The target is a LuxR family transcriptional regulator from Bacteroidota, possibly shown here as one domain of a longer protein. LuxR-type regulators typically bind DNA through a helix-turn-helix domain.

Target sequence: MDNIHPDDQLYFIQFEQKLAIFFRELSIEKILKYKVQYDFRIKDINGKYKRILHQLTIIEHDEYKNLLRSFGIHTDISHIKKDGKPELSFIGFDGEPSFHNIPVESTLFLPAKELFTKREKEVLKLVVNGFLSSEIAERLFISLHTVNTHRKNILRKSNCSTLPELISKTIKEGWV

The site is mostly the face and edge of a β-sheet. Its strands supply target residues Y34, K35 and Q37, the run from L53 to I59, and the run from L68 to T75. Loops add L32, K33, L67, I77, I80 and F93. The surface is largely greasy, with positive charge at K33, K35 and R69.

The binder is a 64-residue miniprotein.

Starting design: MKVIFVGNFENPTLEDMKKLLEKVEEESPDGIKSIILKDKDDDGDFDEDDYSGKIIAIAFLRDF

Computed backbone of the complex, before any changes:
């Protein structure tokens, strides 16, 4: 994860989630008929970014469709695609349809533990309980500026534009 | 690390991937291994420092 370009990290996470959903919804006889491919940028040992095409096929699963083993190829495609957003495709074989450029959300839907830092979760809990930023600063022994920075980060990470939207989404998602 | 020729590194078929998997298992029976792959138009010698105009790939096997 650390070597993946910051702008591509959310794409990578969502691609792995979409991959899991795709195979879970396939009938069992189709699991071995698909190649998954997606691209992302990764930093090499010299600190330079290269664009990697990840191509993967499932080679082993059980009778309950649990995926057990995969075989993957990482190909440097920097000479073909230097810029642009990462893209995910499922390529079908033996008469199966292919699905190209699978859409992903711009926001990451993770549990609060994964989405927010420890300090952000503390701020979010107090925000949802109706505390003013000055009251939050006192309770957490931090500056008002720091509280406002945490609030901005929380809104950005939650893809919310307003406090009422944040409160509603926090309750709906169970973030606190 | 050995160089293994694969006919298409950008768009392998499932059959191409199966053939490459067999070679990876021969070279690394114990787990995940990186194998550098070259375009089939290489004359048989591989300069690890010369990536100009060539497709370079790494193959690996992974348990879930």
């Amino acid at each position: 994860m650390d070597n993946i370009h910051p702008d591509d990290q959310l794409y990578f996470i969502q691609f792995e989630q979409k991959l899991a959903i795709f195979f879970r919804e396939l009938s069992i006889e189709k699991i071995l008929k698909y190649k998954v491919q997606y691209d992302f940028r990764i930093k090499d040992i010299n600190g330079k970014y290269k664009r990697i095409l990840h191509q993967l096929t499932i080679i082993e699963h059980d009778e309950y469709k649990n995926l057990l083993r995969s075989f993957g190829i990482h190909t440097d495609i920097s000479h073909i695609k230097k810029d642009g957003k990462p893209e995910l495709s499922f390529i079908g074989f033996d008469g199966e349809p292919s699905f190209h450029n699978i859409p992903v959300e711009s926001t990451l839907f993770l549990p609060a533990k994964e989405l927010f830092t420890k300090r952000e979760k503390e701020v979010l809990k107090l925000v949802v309980n109706g505390f003013l930023s000055s009251e939050i600063a006192e309770r957490l022994f931090i500056s008002l500026h720091t509280v406002n920075t945490h609030r901005k980060n929380i809104l950005r990470k939650s893809n919310c534009s307003t406090l009422p939207e944040l409160i509603s989404k926090t309750i709906k998602e169970g973030w606190v | 690390m050995k160089v293994i020729f694969v006919g298409n590194f950008e768009n392998p078929t499932l059959e191409d991937m199966k053939k490459l998997l067999e070679k990876v298992e021969e070279e690394s029976p114990d787990g995940i291994k990186s194998i550098i792959l070259k375009d089939k138009d290489d004359d048989g010698d591989f300069d690890e420092d010369d990536y100009s105009g060539k497709i370079i790939a790494i193959a690996f096997l992974r348990d879930f």

Its helix 1 lays L14, M17, L20, L21 and V24 across the sheet, with target F71 touching most of them. Its strand 3 runs along the target's edge strand, pairing backbone to backbone from I56 to F64. The loop from F9 to T13 reaches target K35, Q55 and T75. Structures and rankings alike come from a prediction model: they are reasonable guesses, and nothing here has been measured.

The first variant carries L14->P/V24->L/R62->S, and it ranks worse than the starting design, which remains the best design so far. In that design L14, early in helix 1, touches target K33, K35 and F93; V24, further along, meets F71; R62 pairs with S70 through its backbone. The model finds no reliable placement for the variant, so its contacts cannot be read, and nothing shows which mutation is responsible.

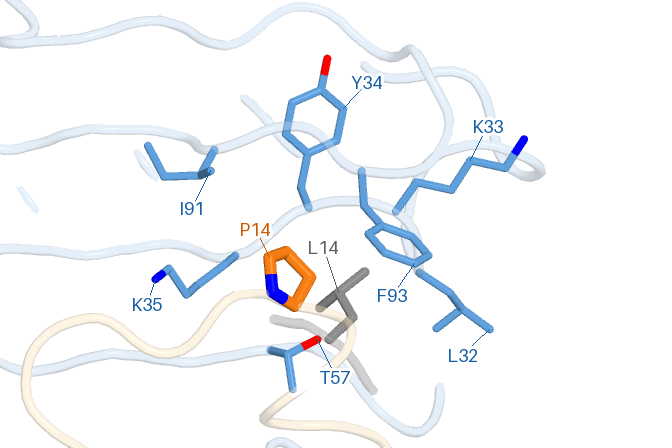
Close-up of L14->P with target residues K33, K35 and F93, old side chain in gray, new one in orange and target in blue. Each close-up shows one of several predicted models, with close polar atoms joined by dashes; the description keeps to bonds found in a majority of the models.

Next comes P12->L/L14->R/F64->R, which underperforms the best design so far in silico. P12 sits in the loop before helix 1, bonding to target K35 through its backbone and resting on Q55. F64, at the binder's end, covers target I58, L67, L68, R69 and S70. Again no trustworthy pose emerges. A likely reason is charge: both new arginines arrive beside positive target residues, K33 and K35 at one end and R69 at the other.

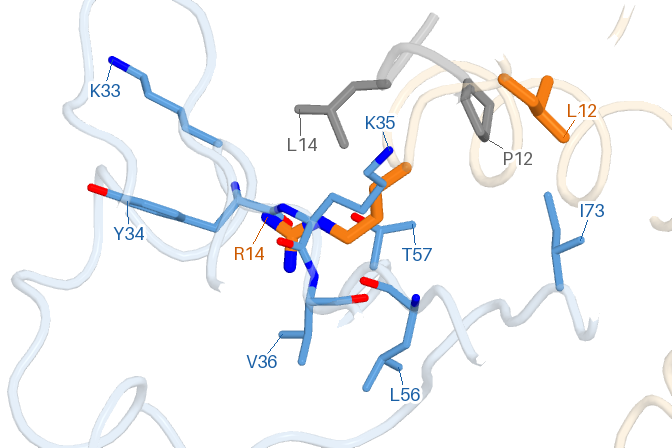
Close-up of P12->L and L14->R near target K33, K35 and I73, with the variant laid onto the earlier design's pose.

The variant L20->M/I56->Q/F60->L also ranks worse, so the best design so far is unchanged. L20 lies mid-helix against target F71 and I73. I56 opens the strand pairing opposite D76, and F60, mid-strand, covers H54, G72, I73 and H74. The new interface is not resolved with confidence. Leucine is smaller than phenylalanine and lacks its ring, which may leave F60's patch less well covered, though the other two mutations could matter as much.

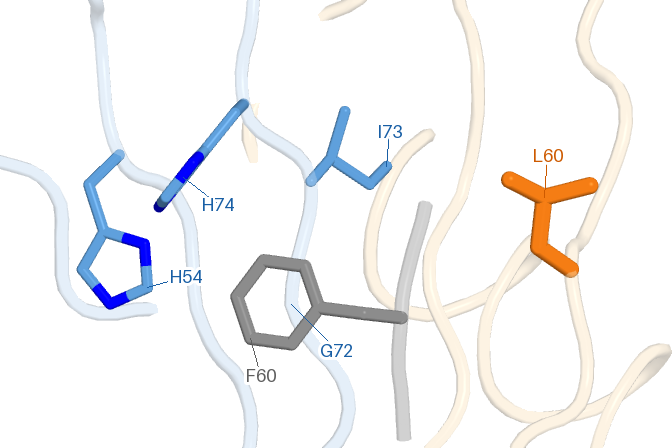
Close-up of F60->L with target residues H54, G72, I73 and H74, with the variant laid onto the earlier design's pose.

With L20->F/I56->V/A59->P/F60->H, the variant underperforms in silico, and the best design so far stands. A59 is a small strand 3 residue facing target F71, between neighbors that pair with the target's edge. The prediction does not commit to a binding mode. Proline fits poorly in the middle of a β-strand, so A59->P is a plausible culprit, but four mutations came together and none is isolated.

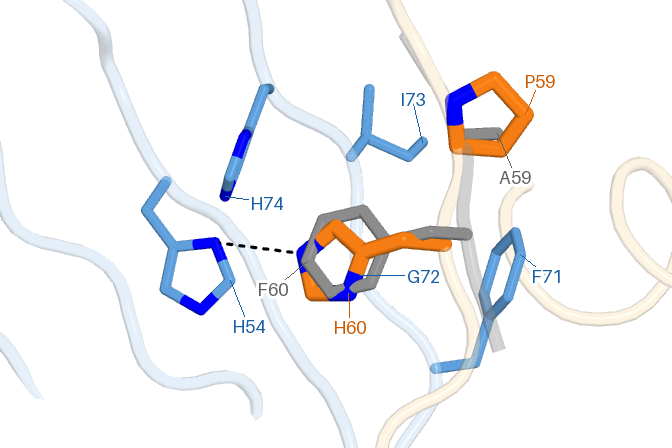
Close-up of A59->P and F60->H with target residues F71, G72, I73 and H74.

A57->S/R62->L/D63->Q/F64->W ranks worse than the best design so far. All four positions lie at or near the end of strand 3: A57 touches target T75, and D63 forms a salt bridge with R69. Where the variant would sit remains uncertain. Glutamine has no charge, so D63->Q gives up the means to make that salt bridge, which may contribute. Tryptophan keeps an aromatic group at 64 but is bulkier than phenylalanine.

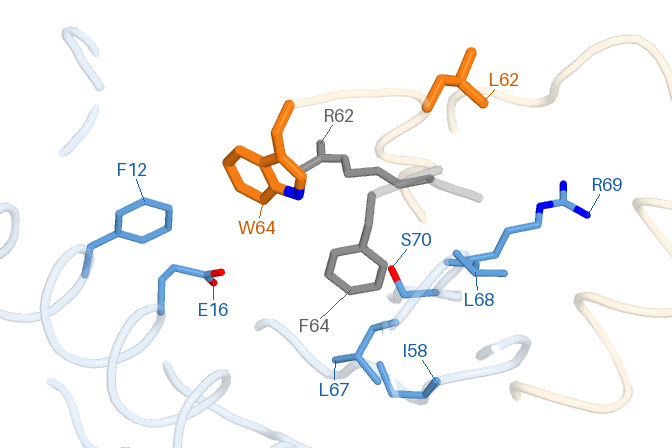
Close-up of R62->L and F64->W near target I58, L68, R69 and S70, with the variant laid onto the earlier design's pose.

The variant L21->V/I58->N/F60->K/F64->L is another that ranks worse, leaving the best design so far in place. L21, on helix 1, rests on target I59 and F71, while I58 pairs with H74 through its backbone. No dependable set of new contacts is available. F60->K replaces a ring with a charged chain on a largely nonpolar patch, a reasonable suspect that the bundle cannot confirm.

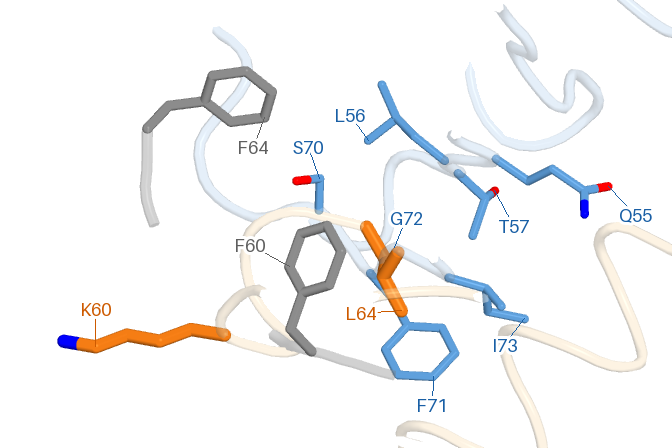
Close-up of F60->K and F64->L near target S70, F71, G72 and I73, with the variant laid onto the earlier design's pose.

L14->Q/I55->L/F64->V underperforms the best design so far in silico. I55, at the start of strand 3, has no steady contact with the target, so attention falls on the other two. Glutamine is polar where L14 was greasy, and valine is much smaller than F64's ring; either could weaken the predicted packing. The pose is too uncertain to tell them apart.

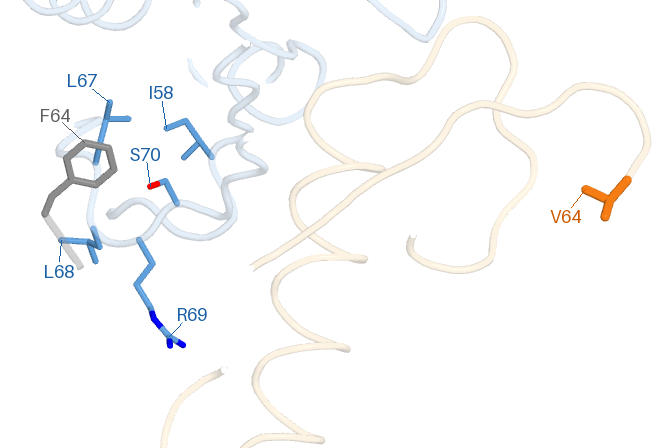
Close-up of F64->V with target residues I58, L67, L68, R69 and S70, with the variant laid onto the earlier design's pose.

The next variant, E10->Q/L14->Y/F64->Q, ranks worse, and the best design so far is kept. E10 is a loop residue that bonds to target Q55 through its backbone and rests on I80. The model offers no firm interface for the variant. F64->Q puts a polar group where a ring covered the target, which may hurt; the role of the tyrosine at 14 stays open.

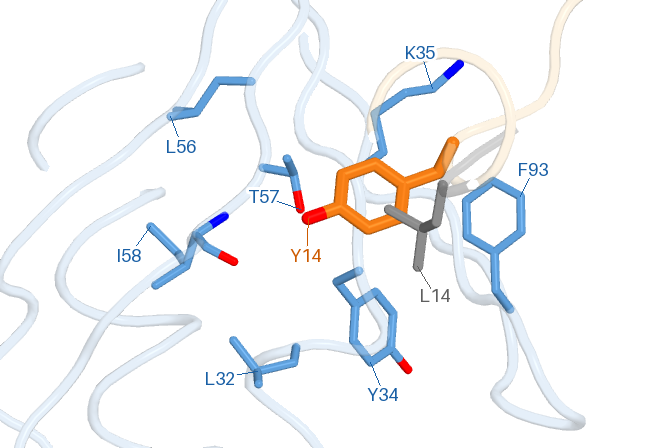
Close-up of L14->Y with target residues Y34, K35 and F93, with the variant laid onto the earlier design's pose.

L21->E/I55->T/I58->T ranks about level with the best design so far, which is retained. Here the pose is readable. E21 still lies on target I59 and F71, T55 just grazes T75, and T58 keeps its backbone pairing with H74. Binder E25 gains a salt bridge with R69, while F9 and E10 lose backbone bonds and M17 loses its contact with K35. These gains and losses may roughly cancel.

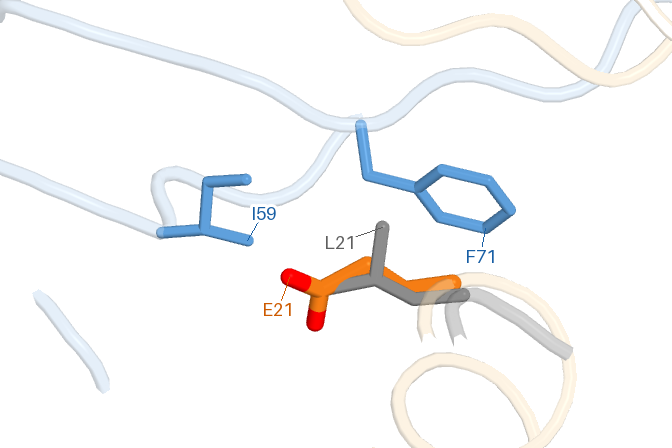
Close-up of L21->E with target residues I59 and F71.

M17->H/L61->V/R62->N ranks worse than the best design so far. M17 is the hub of helix 1, touching target K35, L56, T57, F71 and I73, and L61 on strand 3 meets R69 and F71. The variant's placement is not credible enough to interpret. Histidine is more polar than methionine, a doubtful match for such a greasy pocket.

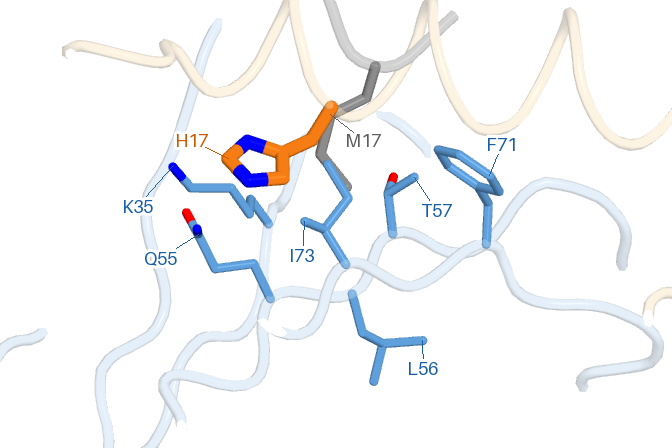
Close-up of M17->H with target residues K35, L56, T57, F71 and I73, with the variant laid onto the earlier design's pose.

In N11->W/M17->I/I55->Q, the loop and helix change together, and the variant underperforms in silico; the best design so far holds. N11 hydrogen-bonds to target K35. Tryptophan is far larger and cannot replace asparagine's amide, which may cost that contact. M17->I stays greasy but is branched and less flexible. No convincing pose separates these effects.

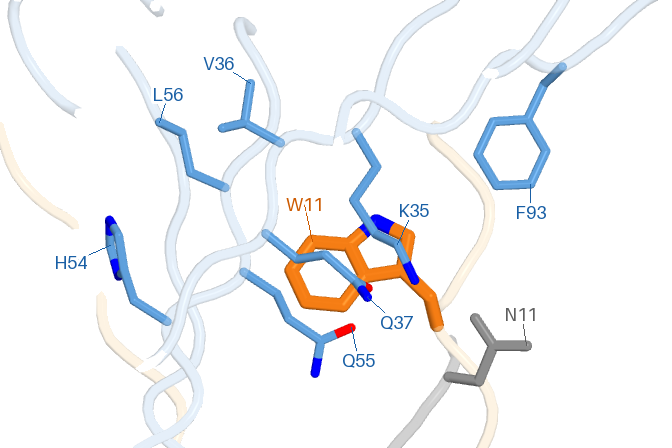
Close-up of N11->W with target residues K35, Q37 and Q55, with the variant laid onto the earlier design's pose.

E10->L/K18->R/L21->A/I58->L outperforms the starting design in silico, so all four mutations are carried forward. L10 keeps the contacts of E10, and L58 keeps its backbone pairing with target H74. A21 still touches F71 but loses I59. The clearest change is on helix 1: K18 had no steady contact, whereas R18 hydrogen-bonds to T57 and to the backbone of L32 and I58. Arginine's several polar groups suit that role, but the gain belongs to the bundle. The E25 salt bridge with R69 also appears.

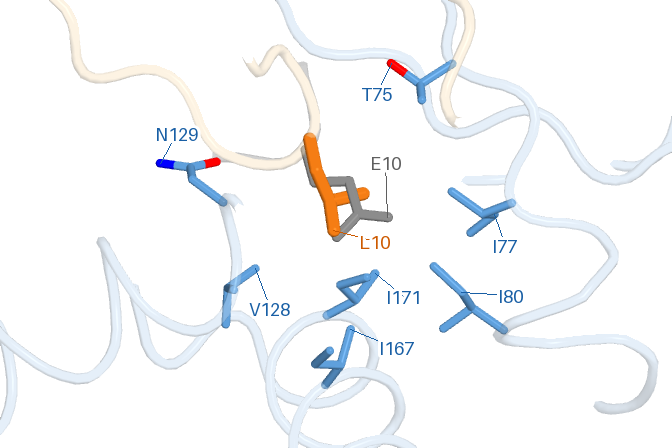
Close-up of E10->L near target T75, I77 and I80, with the old binder laid onto the new pose.

On that background, I4->V/P12->L/Y51->L ranks better and becomes the best design so far, its three mutations kept. Positions 4 and 51 have no steady target contact before or after. L12 holds the backbone bond to target K35, adds one to Q55, and now reaches I73 as well as Q55. A larger greasy side chain may explain the new I73 contact. Elsewhere L10 loses its backbone bond to Q55, and L14 lets go of Y34 and K35.

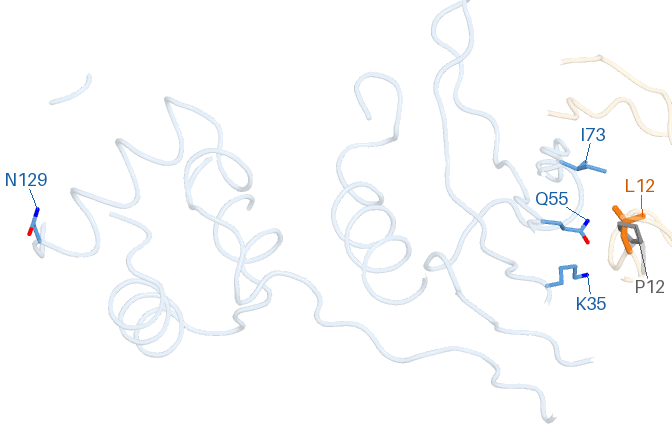
Close-up of P12->L with target residues K35, Q55 and I73.

E25->I/I55->L/F60->N/F64->L ranks far worse, and none of it is kept. This time the pose can be read. I25 has no steady contact, so the salt bridge with target R69 is gone. N60 keeps its backbone pairing with G72 but loses the side-chain packing on H54, G72 and H74. L64 no longer reaches I58 or S70. Lost charge pairing and lost aromatic cover together plausibly explain the large drop, though their shares are unknown.

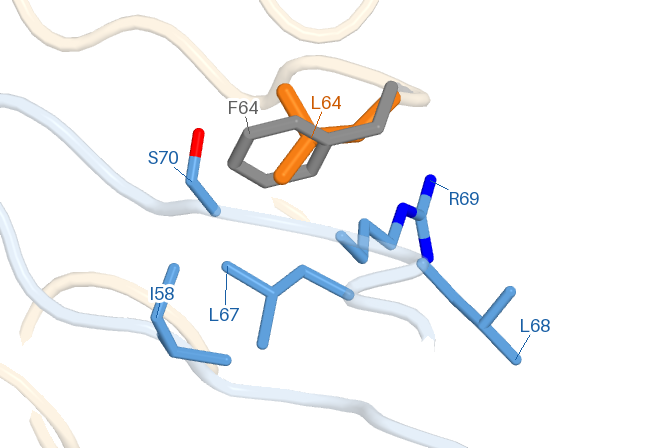
Close-up of F64->L with target residues I58, L67, L68, R69 and S70.

L12->M/E25->D/L58->Y makes no real difference to the predicted ranking, and the best design so far stays as it was. M12 reproduces the contacts of L12, D25 keeps the salt bridge with target R69, and Y58 keeps its pairing with H74. Each replacement preserves what mattered, greasiness at 12 and negative charge at 25, which fits the level result.

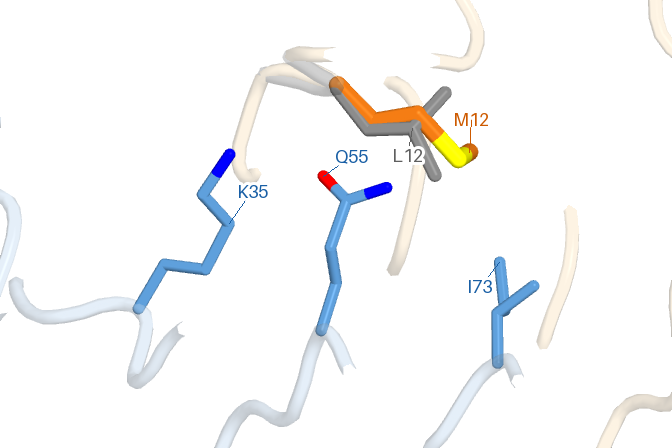
Close-up of L12->M with target residues K35, Q55 and I73.

L14->P/K54->H/R62->S ranks better than the best design so far, and its mutations are carried forward. P14 touches target Y34 and F93 but no longer K33. S62 keeps the backbone pairing with S70, and position 54 has no steady contact either way. F9 now packs on T75 and I77, while N11 loses its bond to K35. Proline's compact, nonpolar ring may suit the aromatic pair, but the contacts do not settle which mutation helps. L14->P/R62->S also appeared in the first variant, alongside V24->L and on a different background, so context clearly matters.

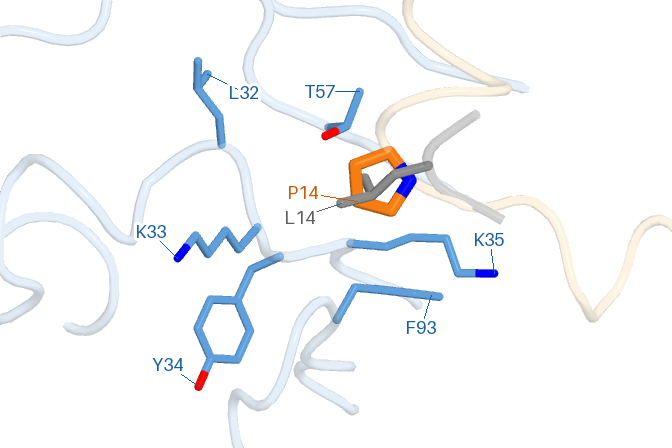
Close-up of L14->P with target residues K33, Y34 and F93.

This last variant is the overall best, ranking far better than the starting design in silico, with a confidently predicted interface.

Best design: MKVVFVGNFLNLTPEDMRKLAEKVEEESPDGIKSIILKDKDDDGDFDEDDLSGHIIALAFLSDF

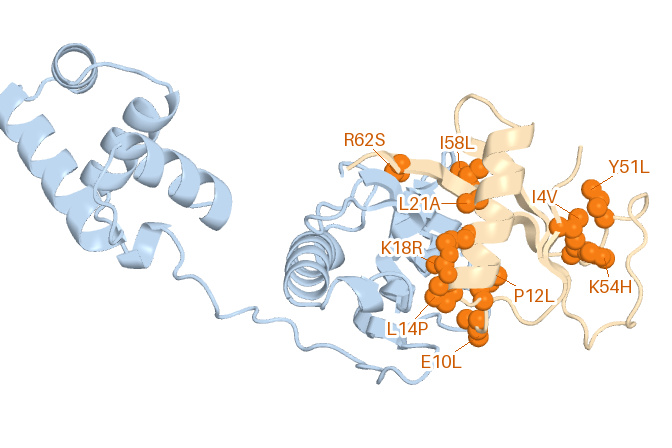
The whole complex, target in pale blue and binder in pale orange, with side chains that differ from the starting design as orange spheres.

What does this target want from a binder? The predictions favor a greasy helix lying on the sheet, with M17 as its hub and L20, A21 and V24 around target F71. Position 21 tolerates a small residue, and even glutamate ranks level there in one bundle. Arginine at 18 and an acid at 25 add polar anchors; both glutamate and aspartate can pair with R69.

Along strand 3, the predictions favor keeping the backbone pairing and the rings of F60 and F64. Every replacement tried at those two positions sits in a variant that ranks worse, though always with other mutations. Position 58 is more forgiving: its side chain can vary while its backbone keeps pairing.

In the loop, leucine or methionine at 12 looks suitable, and leucine at 10 is accepted. Position 14 depends on context: proline appears in both a worse and a better variant, while arginine, glutamine and tyrosine appear only in worse ones. The predictions advise against adding positive charge near K33, K35 or R69 without a partner for it, putting proline mid-strand, or trading the strand's aromatic rings for small or polar groups. Because mutations came in bundles, these are leanings to test one at a time.